# Supplementary Note: Sequence Variants of a Two-Helix Minibinder Against a DUF5606 Domain-Containing Protein

The target is a DUF5606 domain-containing protein.

Target sequence: MNLEKILAISGKPGLYVLKVQTRTGFVAESLTDGKKITVNLKSNVSLLSEISIYTYEGEKPLTEVMQRIATKENKGQAISHKEDNATLLAYFKEILPEYDEERVYPSDIKKVLNWYNTLQAKGLVTDLAPAAVEAAEEAPVAEEKPKKAPAAKKAKAKKEE

Starting binder sequence: NRRRRFARRMIRFFEQRMRRLMRILARLIRSGNEENEALIAFIMWILRRYFRQYQQYRWKLRQ

Predicted structure:
Amino acid sequence: MNLEKILAISGKPGLYVLKVQTRTGFVAESLTDGKKITVNLKSNVSLLSEISIYTYEGEKPLTEVMQRIATKENKGQAISHKEDNATLLAYFKEILPEYDEERVYPSDIKKVLNWYNTLQAKGLVTDLAPAAVEAAEEAPVAEEKPKKAPAAKKAKAKKEE
Amino acid sequence: NRRRRFARRMIRFFEQRMRRLMRILARLIRSGNEENEALIAFIMWILRRYFRQYQQYRWKLRQ
Repeated sequence: MNLEKILAISGKPGLYVLKVQTRTGFVAESLTDGKKITVNLKSNVSLLSEISIYTYEGEKPLTEVMQRIATKENKGQAISHKEDNATLLAYFKEILPEYDEERVYPSDIKKVLNWYNTLQAKGLVTDLAPAAVEAAEEAPVAEEKPKKAPAAKKAKAKKEE
Repeated sequence: NRRRRFARRMIRFFEQRMRRLMRILARLIRSGNEENEALIAFIMWILRRYFRQYQQYRWKLRQ
């Protein structure tokens, strides 16, 4: 999996690839311009695979949201993150209808779209394909529950509504 | 009341995040691929950060 090494750094646009550990931190390389930076304990950094989007039912891993974008766009580009807020909100509603509209802002959607398009331009979206990429993160596990859609069986039937 | 509900939510949030990272970590370790050594170290660093935040919210719940 190539996406497991992808980092997002607060305050810096774009995405980085984790390269090597050093004595004081880690070296990461920008996907955009290839410049290397040092990441340490003071850096507000996250793996892309650990980021989630709020939904009314809890949270959805960002990688799953990006898988939905890849499916919708047939692994092509999503809309530009520079679109107006109304366009961004409508687009994201199609991708993740259950997103928590009170906690997910247009600025968050812009980040998601910009990150997706960055990955797409580097040919990394193929690792997001629902069949393969989803397995890389949760599914080896169980494919969810017994099999497929995490959905229903285990939680939904018992959730009461 | 609201603070306690929020703290419980954050506790669950970090528990789920740590659980997912632990599954990834276990897979990387099982693979034995030395190219993942930096990623393994990085995940352990994030897990420690999450554990500190998790403990902070648990402490707030005891207040």

No experiment was performed: the structures, and every effect on binding described here, are model predictions.

## 1. Trp45→Phe, Arg49→Ile and Tyr50→Glu

The first variant carries three mutations on binder helix 2: Trp45→Phe, Arg49→Ile and Tyr50→Glu. Together they are predicted to impair binding relative to the parent sequence, the best design so far, which remains the starting sequence. In the parent, Trp45 lies against target Asn40, Leu41 and Val45, Arg49 hydrogen-bonds to the backbone of target Val45, and Tyr50 hydrogen-bonds to target Glu50. The model does not place the variant with confidence, so its new contacts are unknown. One likely contributor is charge, since Glu50 of the binder would face an acidic residue of the target.

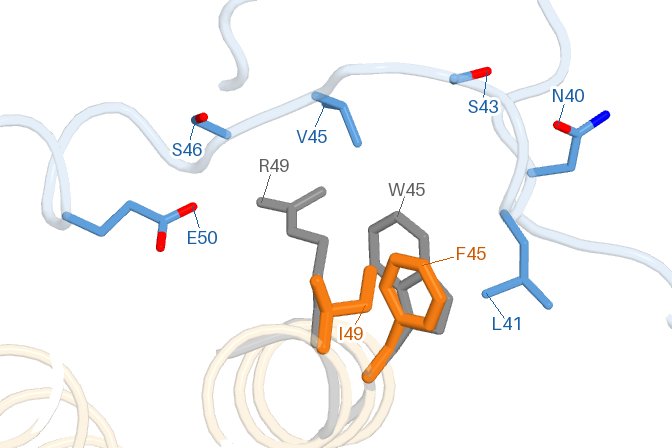
Close-up of Trp45→Phe and Arg49→Ile laid onto the parent pose, with old side chains in gray, new ones in orange and target residues, including Leu41 and Val45, in blue. Each close-up shows one of several predicted models, with close polar atoms joined by dashes; the text goes by what most predictions agree on, which may be fewer bonds.

## 2. Arg17→Thr, Arg27→Gln and Ile43→Arg

This variant combines Arg17→Thr and Arg27→Gln on helix 1 with Ile43→Arg on helix 2. Predicted binding is weaker, and the parent sequence stays as it was. Arg17 hydrogen-bonds to the backbone of target Glu50 and rests against that residue, Arg27 forms a salt bridge with target Glu4, and Ile43 sits on target Leu47. None of the replacements is confidently positioned. Part of the loss may come from Arg43, which would set a charge against nonpolar Leu47, but the three effects cannot be separated.

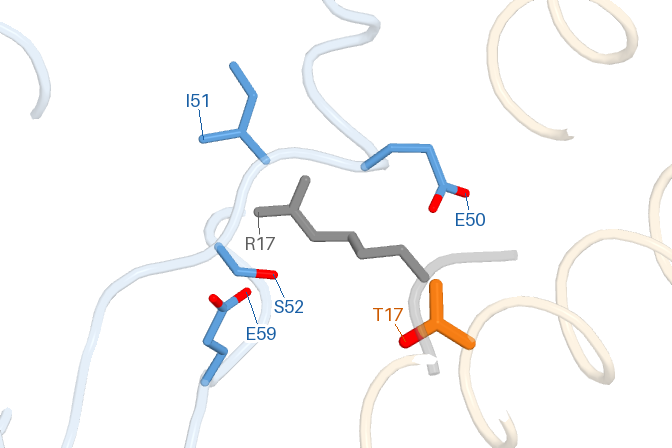
Close-up of Arg17→Thr with target residues Glu50, Ile51, Ser52 and Glu59.

## 3. Gln16→Tyr

Here a single residue on helix 1 changes, Gln16→Tyr. The mutation is predicted to be neutral, and it is not carried forward. Gln16 has no lasting contact with the target. Tyr16 hydrogen-bonds to target Glu59 and lies against it, but the binder also shifts, and Arg20 loses its hydrogen bond to the backbone of target Glu50. The new contact and the lost one may roughly offset each other.

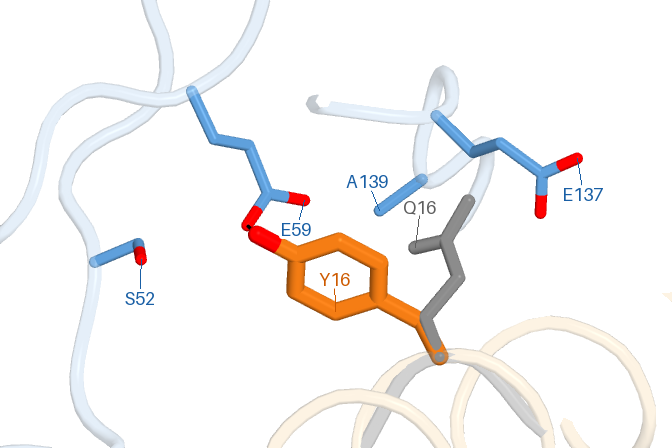
Close-up of Gln16→Tyr, with the old binder laid onto the new pose and target residues Ser52, Glu59, Glu137 and Ala139.

## 4. Leu21→Lys

Leu21→Lys is another single mutation on helix 1. It is expected to reduce affinity, so Leu21 is kept. In the parent, this leucine lies against target Glu50. The lysine variant has no reliable modelled pose. Opposite charges would, if anything, favor lysine beside a glutamate, so simple charge pairing does not account for the result, and the contacts leave the cause open.

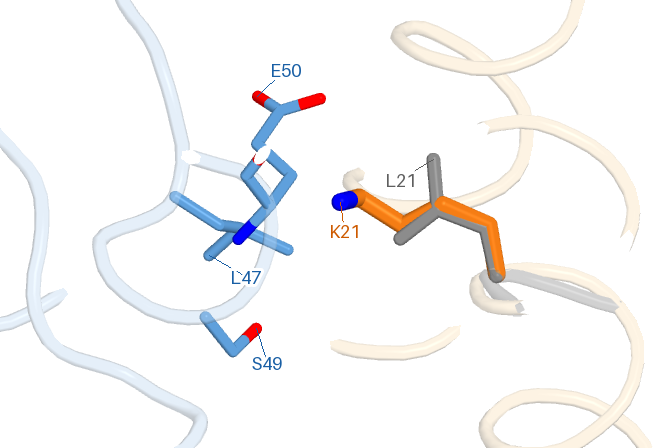
Close-up of Leu21→Lys laid onto the parent pose, with target residues Leu47, Ser49 and Glu50.

## 5. Arg17→Leu and Leu39→Ile

One mutation falls on each helix: Arg17→Leu on helix 1 and Leu39→Ile on helix 2. The pair is predicted to be strongly deleterious, and neither change is retained. Arg17 has its hydrogen bond to the backbone of target Glu50, while Leu39 nestles among target Glu4, Leu18 and Leu47. The new side chains cannot be placed with confidence. Leucine at position 17 has no polar group to replace the arginine's hydrogen bond, which may explain some of the loss. Leu39→Ile remains nonpolar, so polarity says nothing about its share.

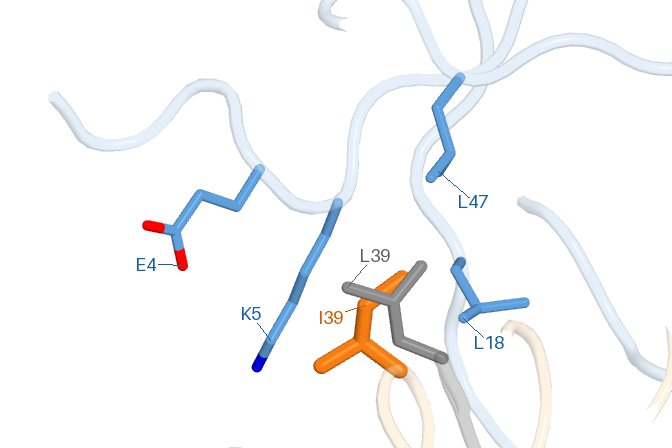
Close-up of Leu39→Ile with target residues Glu4, Lys5, Leu18 and Leu47.

## 6. Arg20→Met, Arg23→Asp and Ile46→Val

Arg20→Met and Arg23→Asp on helix 1 are joined by Ile46→Val on helix 2. Binding is predicted to be weaker, leaving the parent unchanged. Arg20 hydrogen-bonds to the backbone of target Ser49 and Glu50 and also touches target Pro61. Arg23 has no steady contact, and Ile46 only grazes target Leu47 and Glu50. The variant's pose is uncertain. Methionine cannot supply the hydrogen bonds of Arg20, a plausible part of the cost, though the other two mutations may also contribute.

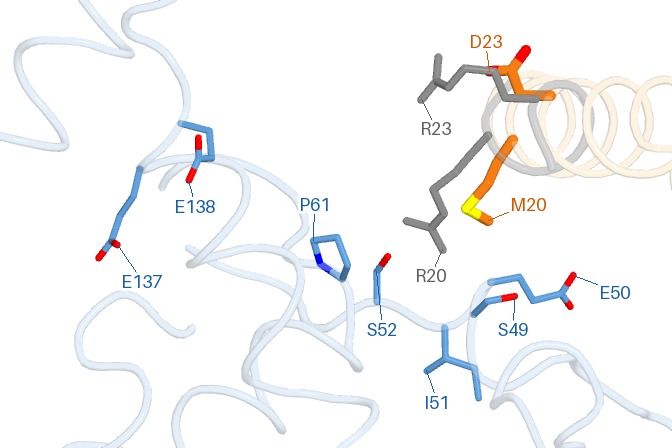
Close-up of Arg20→Met and Arg23→Asp with target residues including Ser49, Glu50 and Pro61.

## 7. Ile46→Leu

The only mutation here is Ile46→Leu, on helix 2. It is predicted to improve binding and enters the parent sequence. Ile46 makes only slight contact with target Leu47 and Glu50, whereas Leu46 settles firmly against Leu47. The pose moves, and Arg20 gives up its hydrogen bond to the backbone of target Glu50. Because nothing else is mutated, the gain belongs to this substitution; better nonpolar contact with Leu47 probably outweighs the lost hydrogen bond.

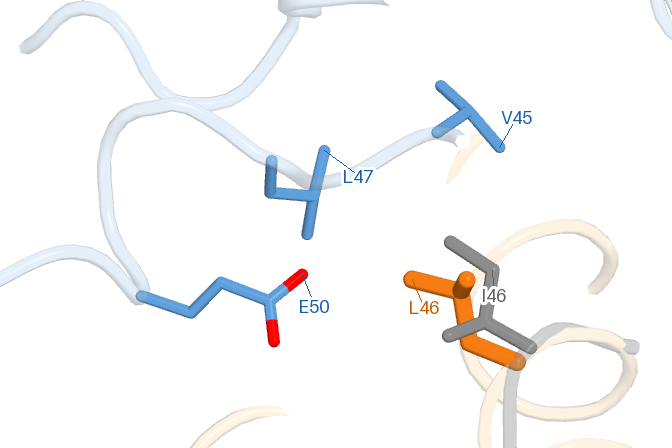
Close-up of Ile46→Leu, with the old binder laid onto the new pose and target residues Val45, Leu47 and Glu50.

## 8. Gln16→Tyr, Ile24→Leu and Trp45→Met

Gln16→Tyr returns, now with Ile24→Leu, also on helix 1, and Trp45→Met on helix 2. The combination is expected to enhance affinity, and all three mutations join the parent sequence. Tyr16 now just reaches target Ala139. Leu24 makes light contact with target Glu4, Leu47 and Ser49, where Ile24 grazed only Ser49. Met45 keeps the tryptophan's contacts with target Phe26, Asn40 and Leu41 but loses Val45. These modest changes, in a shifted pose, do not clearly explain the gain or show which mutation provides it.

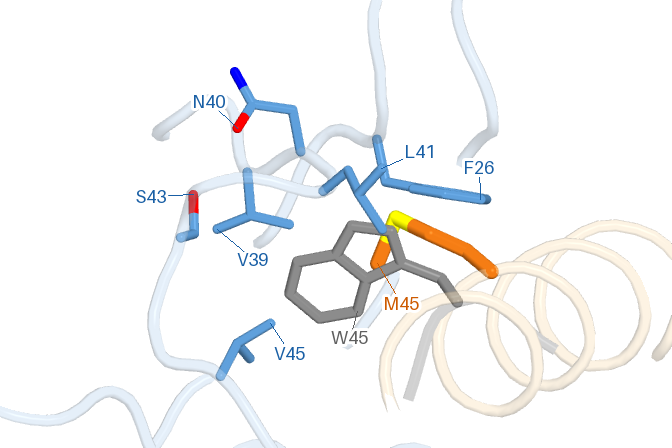
Close-up of Trp45→Met with target residues including Phe26, Asn40, Leu41 and Val45.

## 9. Phe6→Leu, Arg17→Tyr and Ala41→Lys

Two helix 1 mutations, Phe6→Leu and Arg17→Tyr, accompany Ala41→Lys on helix 2. Predicted binding is far weaker, and none is adopted. Position 6 has no steady target contact before or after. Tyr17 still lies against target Glu50 but loses the arginine's hydrogen bond and salt bridge there. Lys41 gains a hydrogen bond to target Gln21 and stays against Phe26. Arg20 picks up a salt bridge with target Glu50, while Tyr50 loses its contacts with that residue. The missing positive charge at position 17 may matter, but the variant does not isolate it.

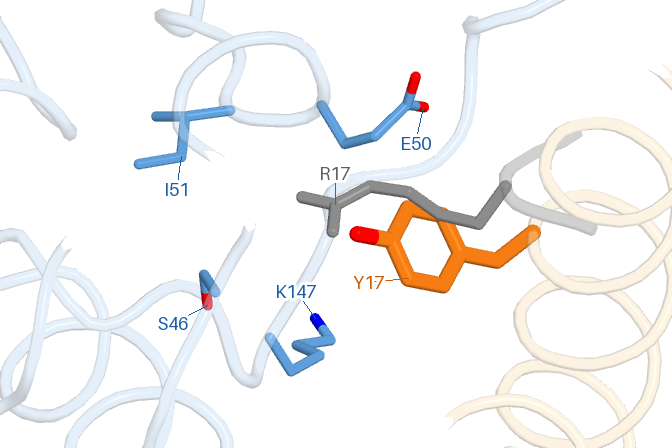
Close-up of Arg17→Tyr with target residues Ser46, Glu50, Ile51 and Lys147.

## 10. Phe13→Pro, Leu39→Gln and Leu46→Met

Phe13→Pro alters helix 1, while Leu39→Gln and Leu46→Met alter helix 2. This variant is predicted to bind much less well, and the parent sequence is retained. The contact at position 13 moves from target Glu144 to Glu59. Gln39 hydrogen-bonds to the backbone of target Glu4 but no longer touches Leu47, and Met46 leaves Leu47 for Val45. Elsewhere, Arg17 loses its salt bridge with target Glu50, and Ile43 its contact with Leu47. Proline fits poorly within a helix, which may be one cause among several.

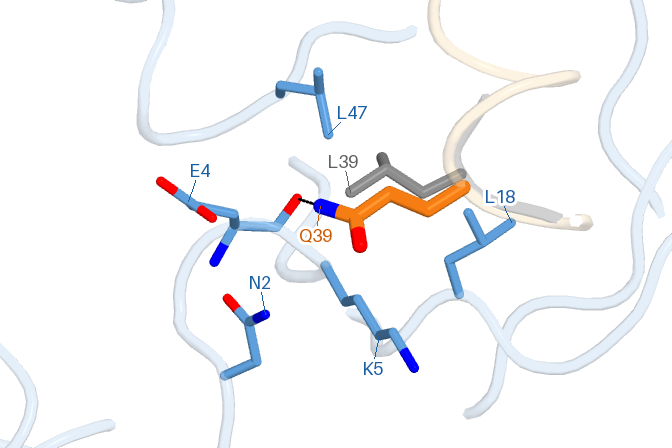
Close-up of Leu39→Gln with target residues Asn2, Glu4, Lys5, Leu18 and Leu47.

## 11. Leu24→Met, Tyr50→Phe and Arg52→Gln

The mutations are Leu24→Met on helix 1 and Tyr50→Phe and Arg52→Gln on helix 2. As a set they are predicted to be deleterious, so the parent sequence does not change. Met24 has firmer contact with target Glu4 and Leu47 than Leu24 does. Phe50, however, loses both the hydrogen bond to target Glu50 and the contact with it, and Gln52 loses a slight touch on target Leu41. Phenylalanine lacks the hydroxyl group of tyrosine, so the lost hydrogen bond is a reasonable, though unisolated, explanation.

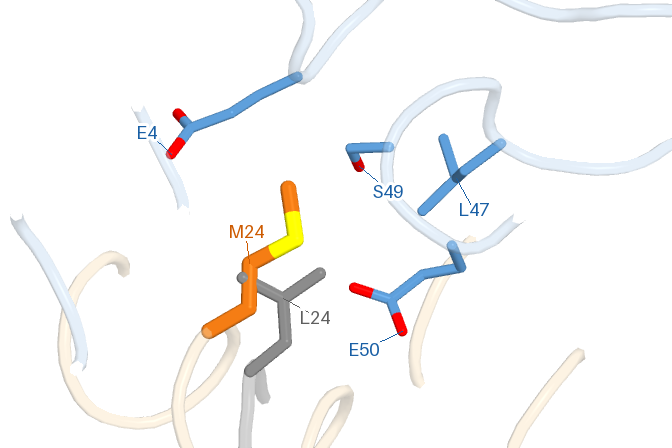
Close-up of Leu24→Met with target residues Glu4, Leu47, Ser49 and Glu50.

## 12. Arg17→Lys, Leu39→Asn and Ala41→Ile

Arg17→Lys on helix 1 is combined with Leu39→Asn and Ala41→Ile on helix 2. The variant is expected to reduce affinity greatly, and all three parent residues stay. Arg17 pairs with target Glu50, Leu39 contacts Glu4, Leu18 and Leu47, and Ala41 sits on Phe26. No new contact can be assigned confidently. Lysine preserves the positive charge at position 17, so loss of charge there cannot be the reason; how the damage divides among the three positions is unresolved.

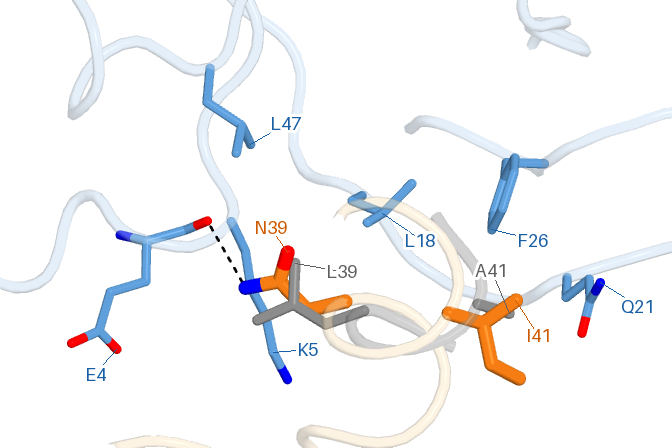
Close-up of Leu39→Asn and Ala41→Ile with target residues including Glu4, Leu18, Phe26 and Leu47.

## 13. Arg27→Lys and Phe42→Glu

This double variant has Arg27→Lys on helix 1 and Phe42→Glu on helix 2. Binding is predicted to be severely impaired, and the parent is kept. Phe42 occupies a nonpolar patch formed by target Leu7, Leu18, Phe26, Val45 and Leu47, while Arg27 forms a salt bridge with target Glu4. The variant lacks a trustworthy pose. A charged glutamate is poorly suited to that greasy patch and probably contributes heavily, although Arg27→Lys is not tested separately.

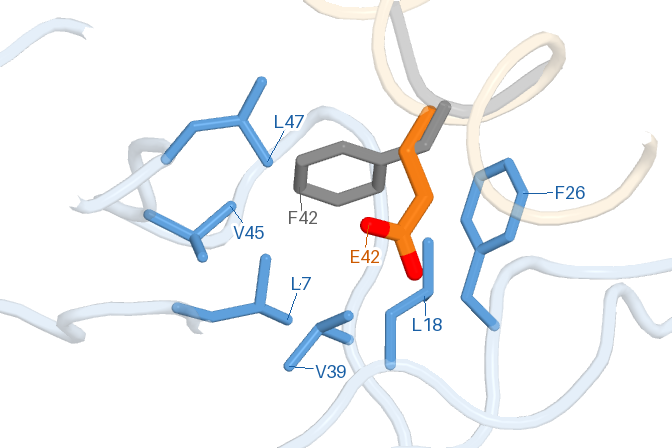
Close-up of Phe42→Glu laid onto the parent pose, with target residues including Leu7, Leu18, Phe26 and Leu47.

## 14. Arg20→Tyr

Arg20→Tyr is made alone, on helix 1. Predicted binding is stronger, and Tyr20 becomes part of the parent sequence. Arg20 hydrogen-bonds to target Ser52 and to the backbone of Ser49 and Glu50. Tyr20 has a single hydrogen bond, to Ser49, but now rests against both Ser49 and Glu50. The gain can be assigned to this mutation, and a likely reason is that tyrosine combines a broad aromatic surface with a polar group.

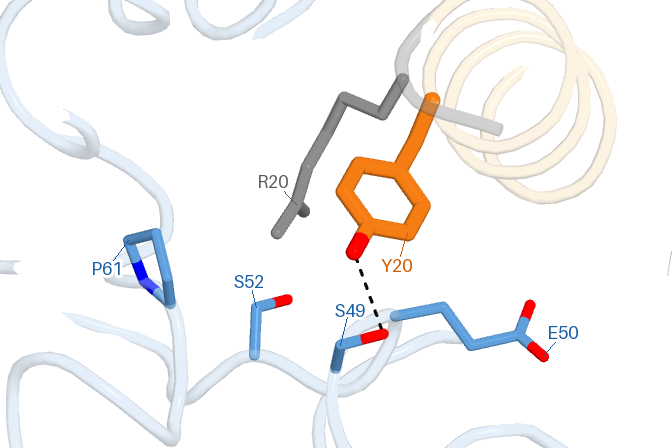
Close-up of Arg20→Tyr with target residues Ser49, Glu50, Ser52 and Pro61.

## 15. Phe13→Arg, Leu39→Asn and Arg49→Leu

Phe13→Arg lies on helix 1; Leu39→Asn and Arg49→Leu lie on helix 2. The trio is predicted to be highly deleterious, and the parent sequence stands. Arg13 barely reaches target Lys156. Asn39 hydrogen-bonds to the backbone of target Glu4 but keeps only Leu18 of its former packing partners. Leu49 exchanges hydrogen bonds to the backbone of target Leu41, Ser43 and Val45 for contact with Leu41. Arg17 also loses its contacts with target Glu50. Polar Asn39 is a poor match for the nonpolar surface, one probable factor among these changes.

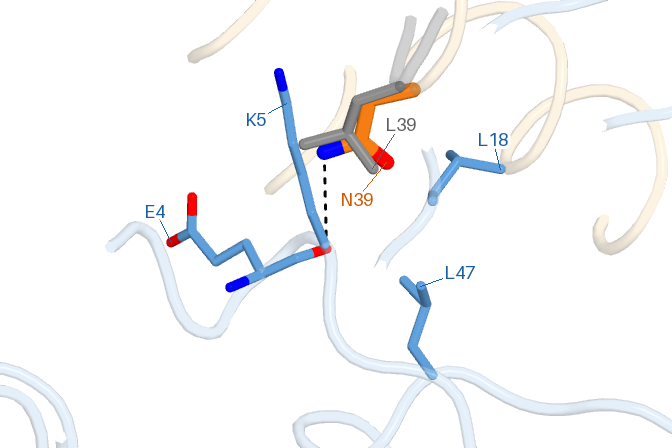
Close-up of Leu39→Asn with target residues Glu4, Lys5, Leu18 and Leu47.

## 16. Phe13→Met and Tyr20→Ser

Both mutations are on helix 1: Phe13→Met and Tyr20→Ser. They are predicted to impair binding, so neither is carried forward. Position 13 has no steady target contact in either design. Ser20 loses the tyrosine's hydrogen bond to target Ser49 and its packing on Ser49 and Glu50. Arg17 also separates from Glu50, although Leu46 regains contact with Leu47. Serine is probably too small to replace the tyrosine's surface, but the pair is not separated.

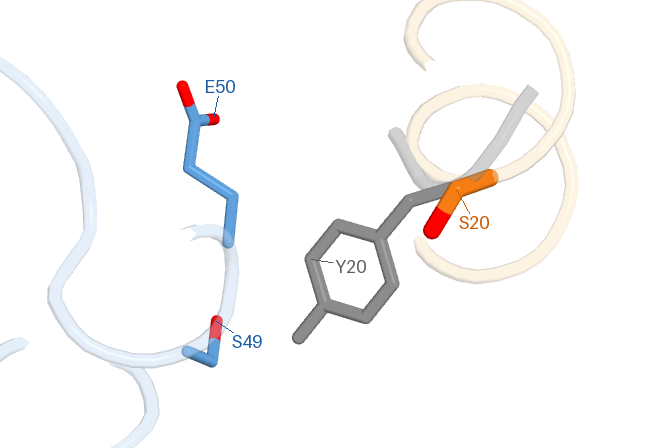
Close-up of Tyr20→Ser with target residues Ser49 and Glu50.

## 17. Phe13→Met and Phe42→Leu

Phe13→Met on helix 1 now accompanies Phe42→Leu on helix 2. The pair is predicted to be beneficial, and both mutations enter the parent sequence. Met13 still has no steady contact. Leu42 remains on target Leu18 and Phe26 but gives up Leu7, Val45 and Leu47. In the shifted pose, Tyr16 meets target Ser52 and Ala38 meets Leu18, while Arg17 loses Glu50 and Ile43 loses Leu47. Leucine keeps position 42 nonpolar, but the contact changes do not explain why the variant improves.

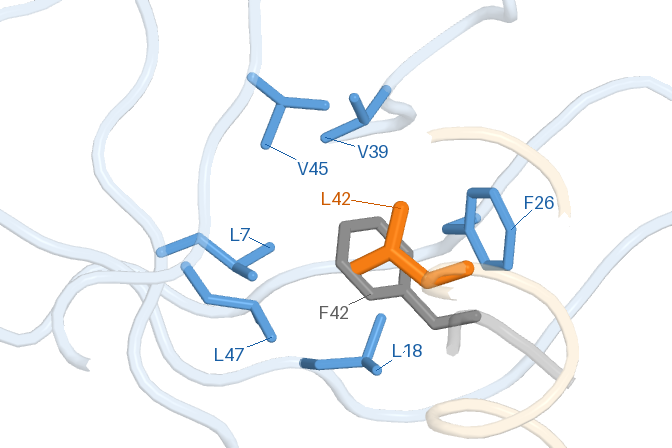
Close-up of Phe42→Leu with target residues including Leu7, Leu18, Phe26, Val45 and Leu47.

## 18. Arg9→Met, Asn33→Ser and Tyr50→His

Arg9→Met is on helix 1, Asn33→Ser in the loop between the helices, and Tyr50→His on helix 2. Together they are expected to enhance affinity, and all three are added to the parent sequence. Arg9 sits near target Arg103, a pairing of like charges. Met9 instead packs on Tyr54 and Arg103, and its backbone hydrogen-bonds to Tyr54. Position 33 touches nothing steadily in either design. His50 keeps the hydrogen bond to target Glu50, though not the packing. Relief of charge repulsion at position 9 is a likely contributor, not a proven one.

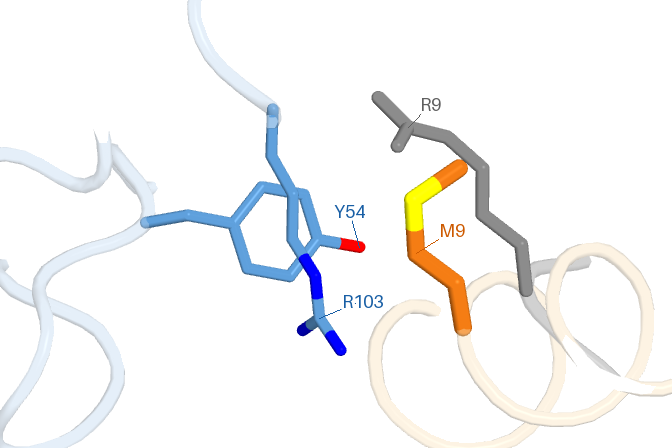
Close-up of Arg9→Met with target residues Tyr54 and Arg103.

## Final sequence

The last parent sequence is the best design overall, and its predicted binding is far stronger than that of the starting sequence.

Final binder sequence: NRRRRFARMMIRMFEYRMRYLMRLLARLIRSGSEENEALIALIMMLLRRHFRQYQQYRWKLRQ

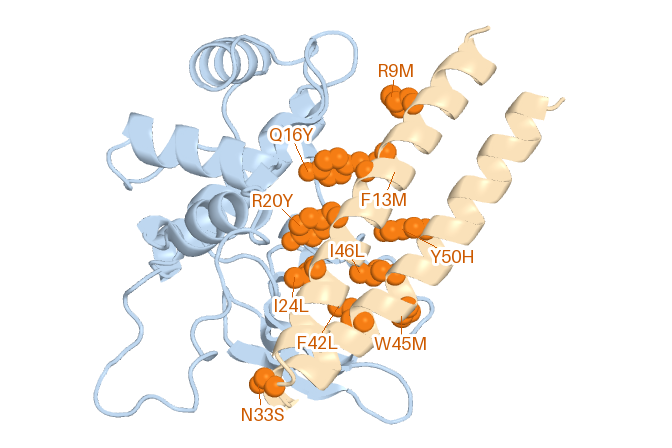
The whole final complex, with the target in pale blue, the binder in pale orange and the side chains that differ from the start shown as orange spheres.

## What this target wants from a binder

The predictions favor a nonpolar face on helix 2 against target Leu18, Phe26, Val45 and Leu47. Leucine suits position 46, as a single mutation shows, and leucine at 42 and methionine at 45 occur in improved combinations. Leu39 is best left alone: isoleucine, glutamine and asparagine all appear in much weaker variants, though never by themselves. Glutamate at 42 is a change to avoid.

On helix 1, position 20 favors tyrosine, which reaches target Ser49 and Glu50, and position 21 favors leucine over lysine; both results come from single mutations. Arg17 is worth keeping near Glu50, since all four replacements occur in weaker variants, but its own contribution is never isolated. Arg27, paired with target Glu4, merits the same caution.

At the edges, a nonpolar residue at position 9 appears preferable to a positive charge beside target Arg103. Position 50 seems to need a side chain that can hydrogen-bond to target Glu50 without being acidic: histidine appears in an improved variant, glutamate and phenylalanine in weaker ones. Proline at position 13 is best avoided, while methionine there is tolerated. Where mutations were combined, these preferences remain provisional.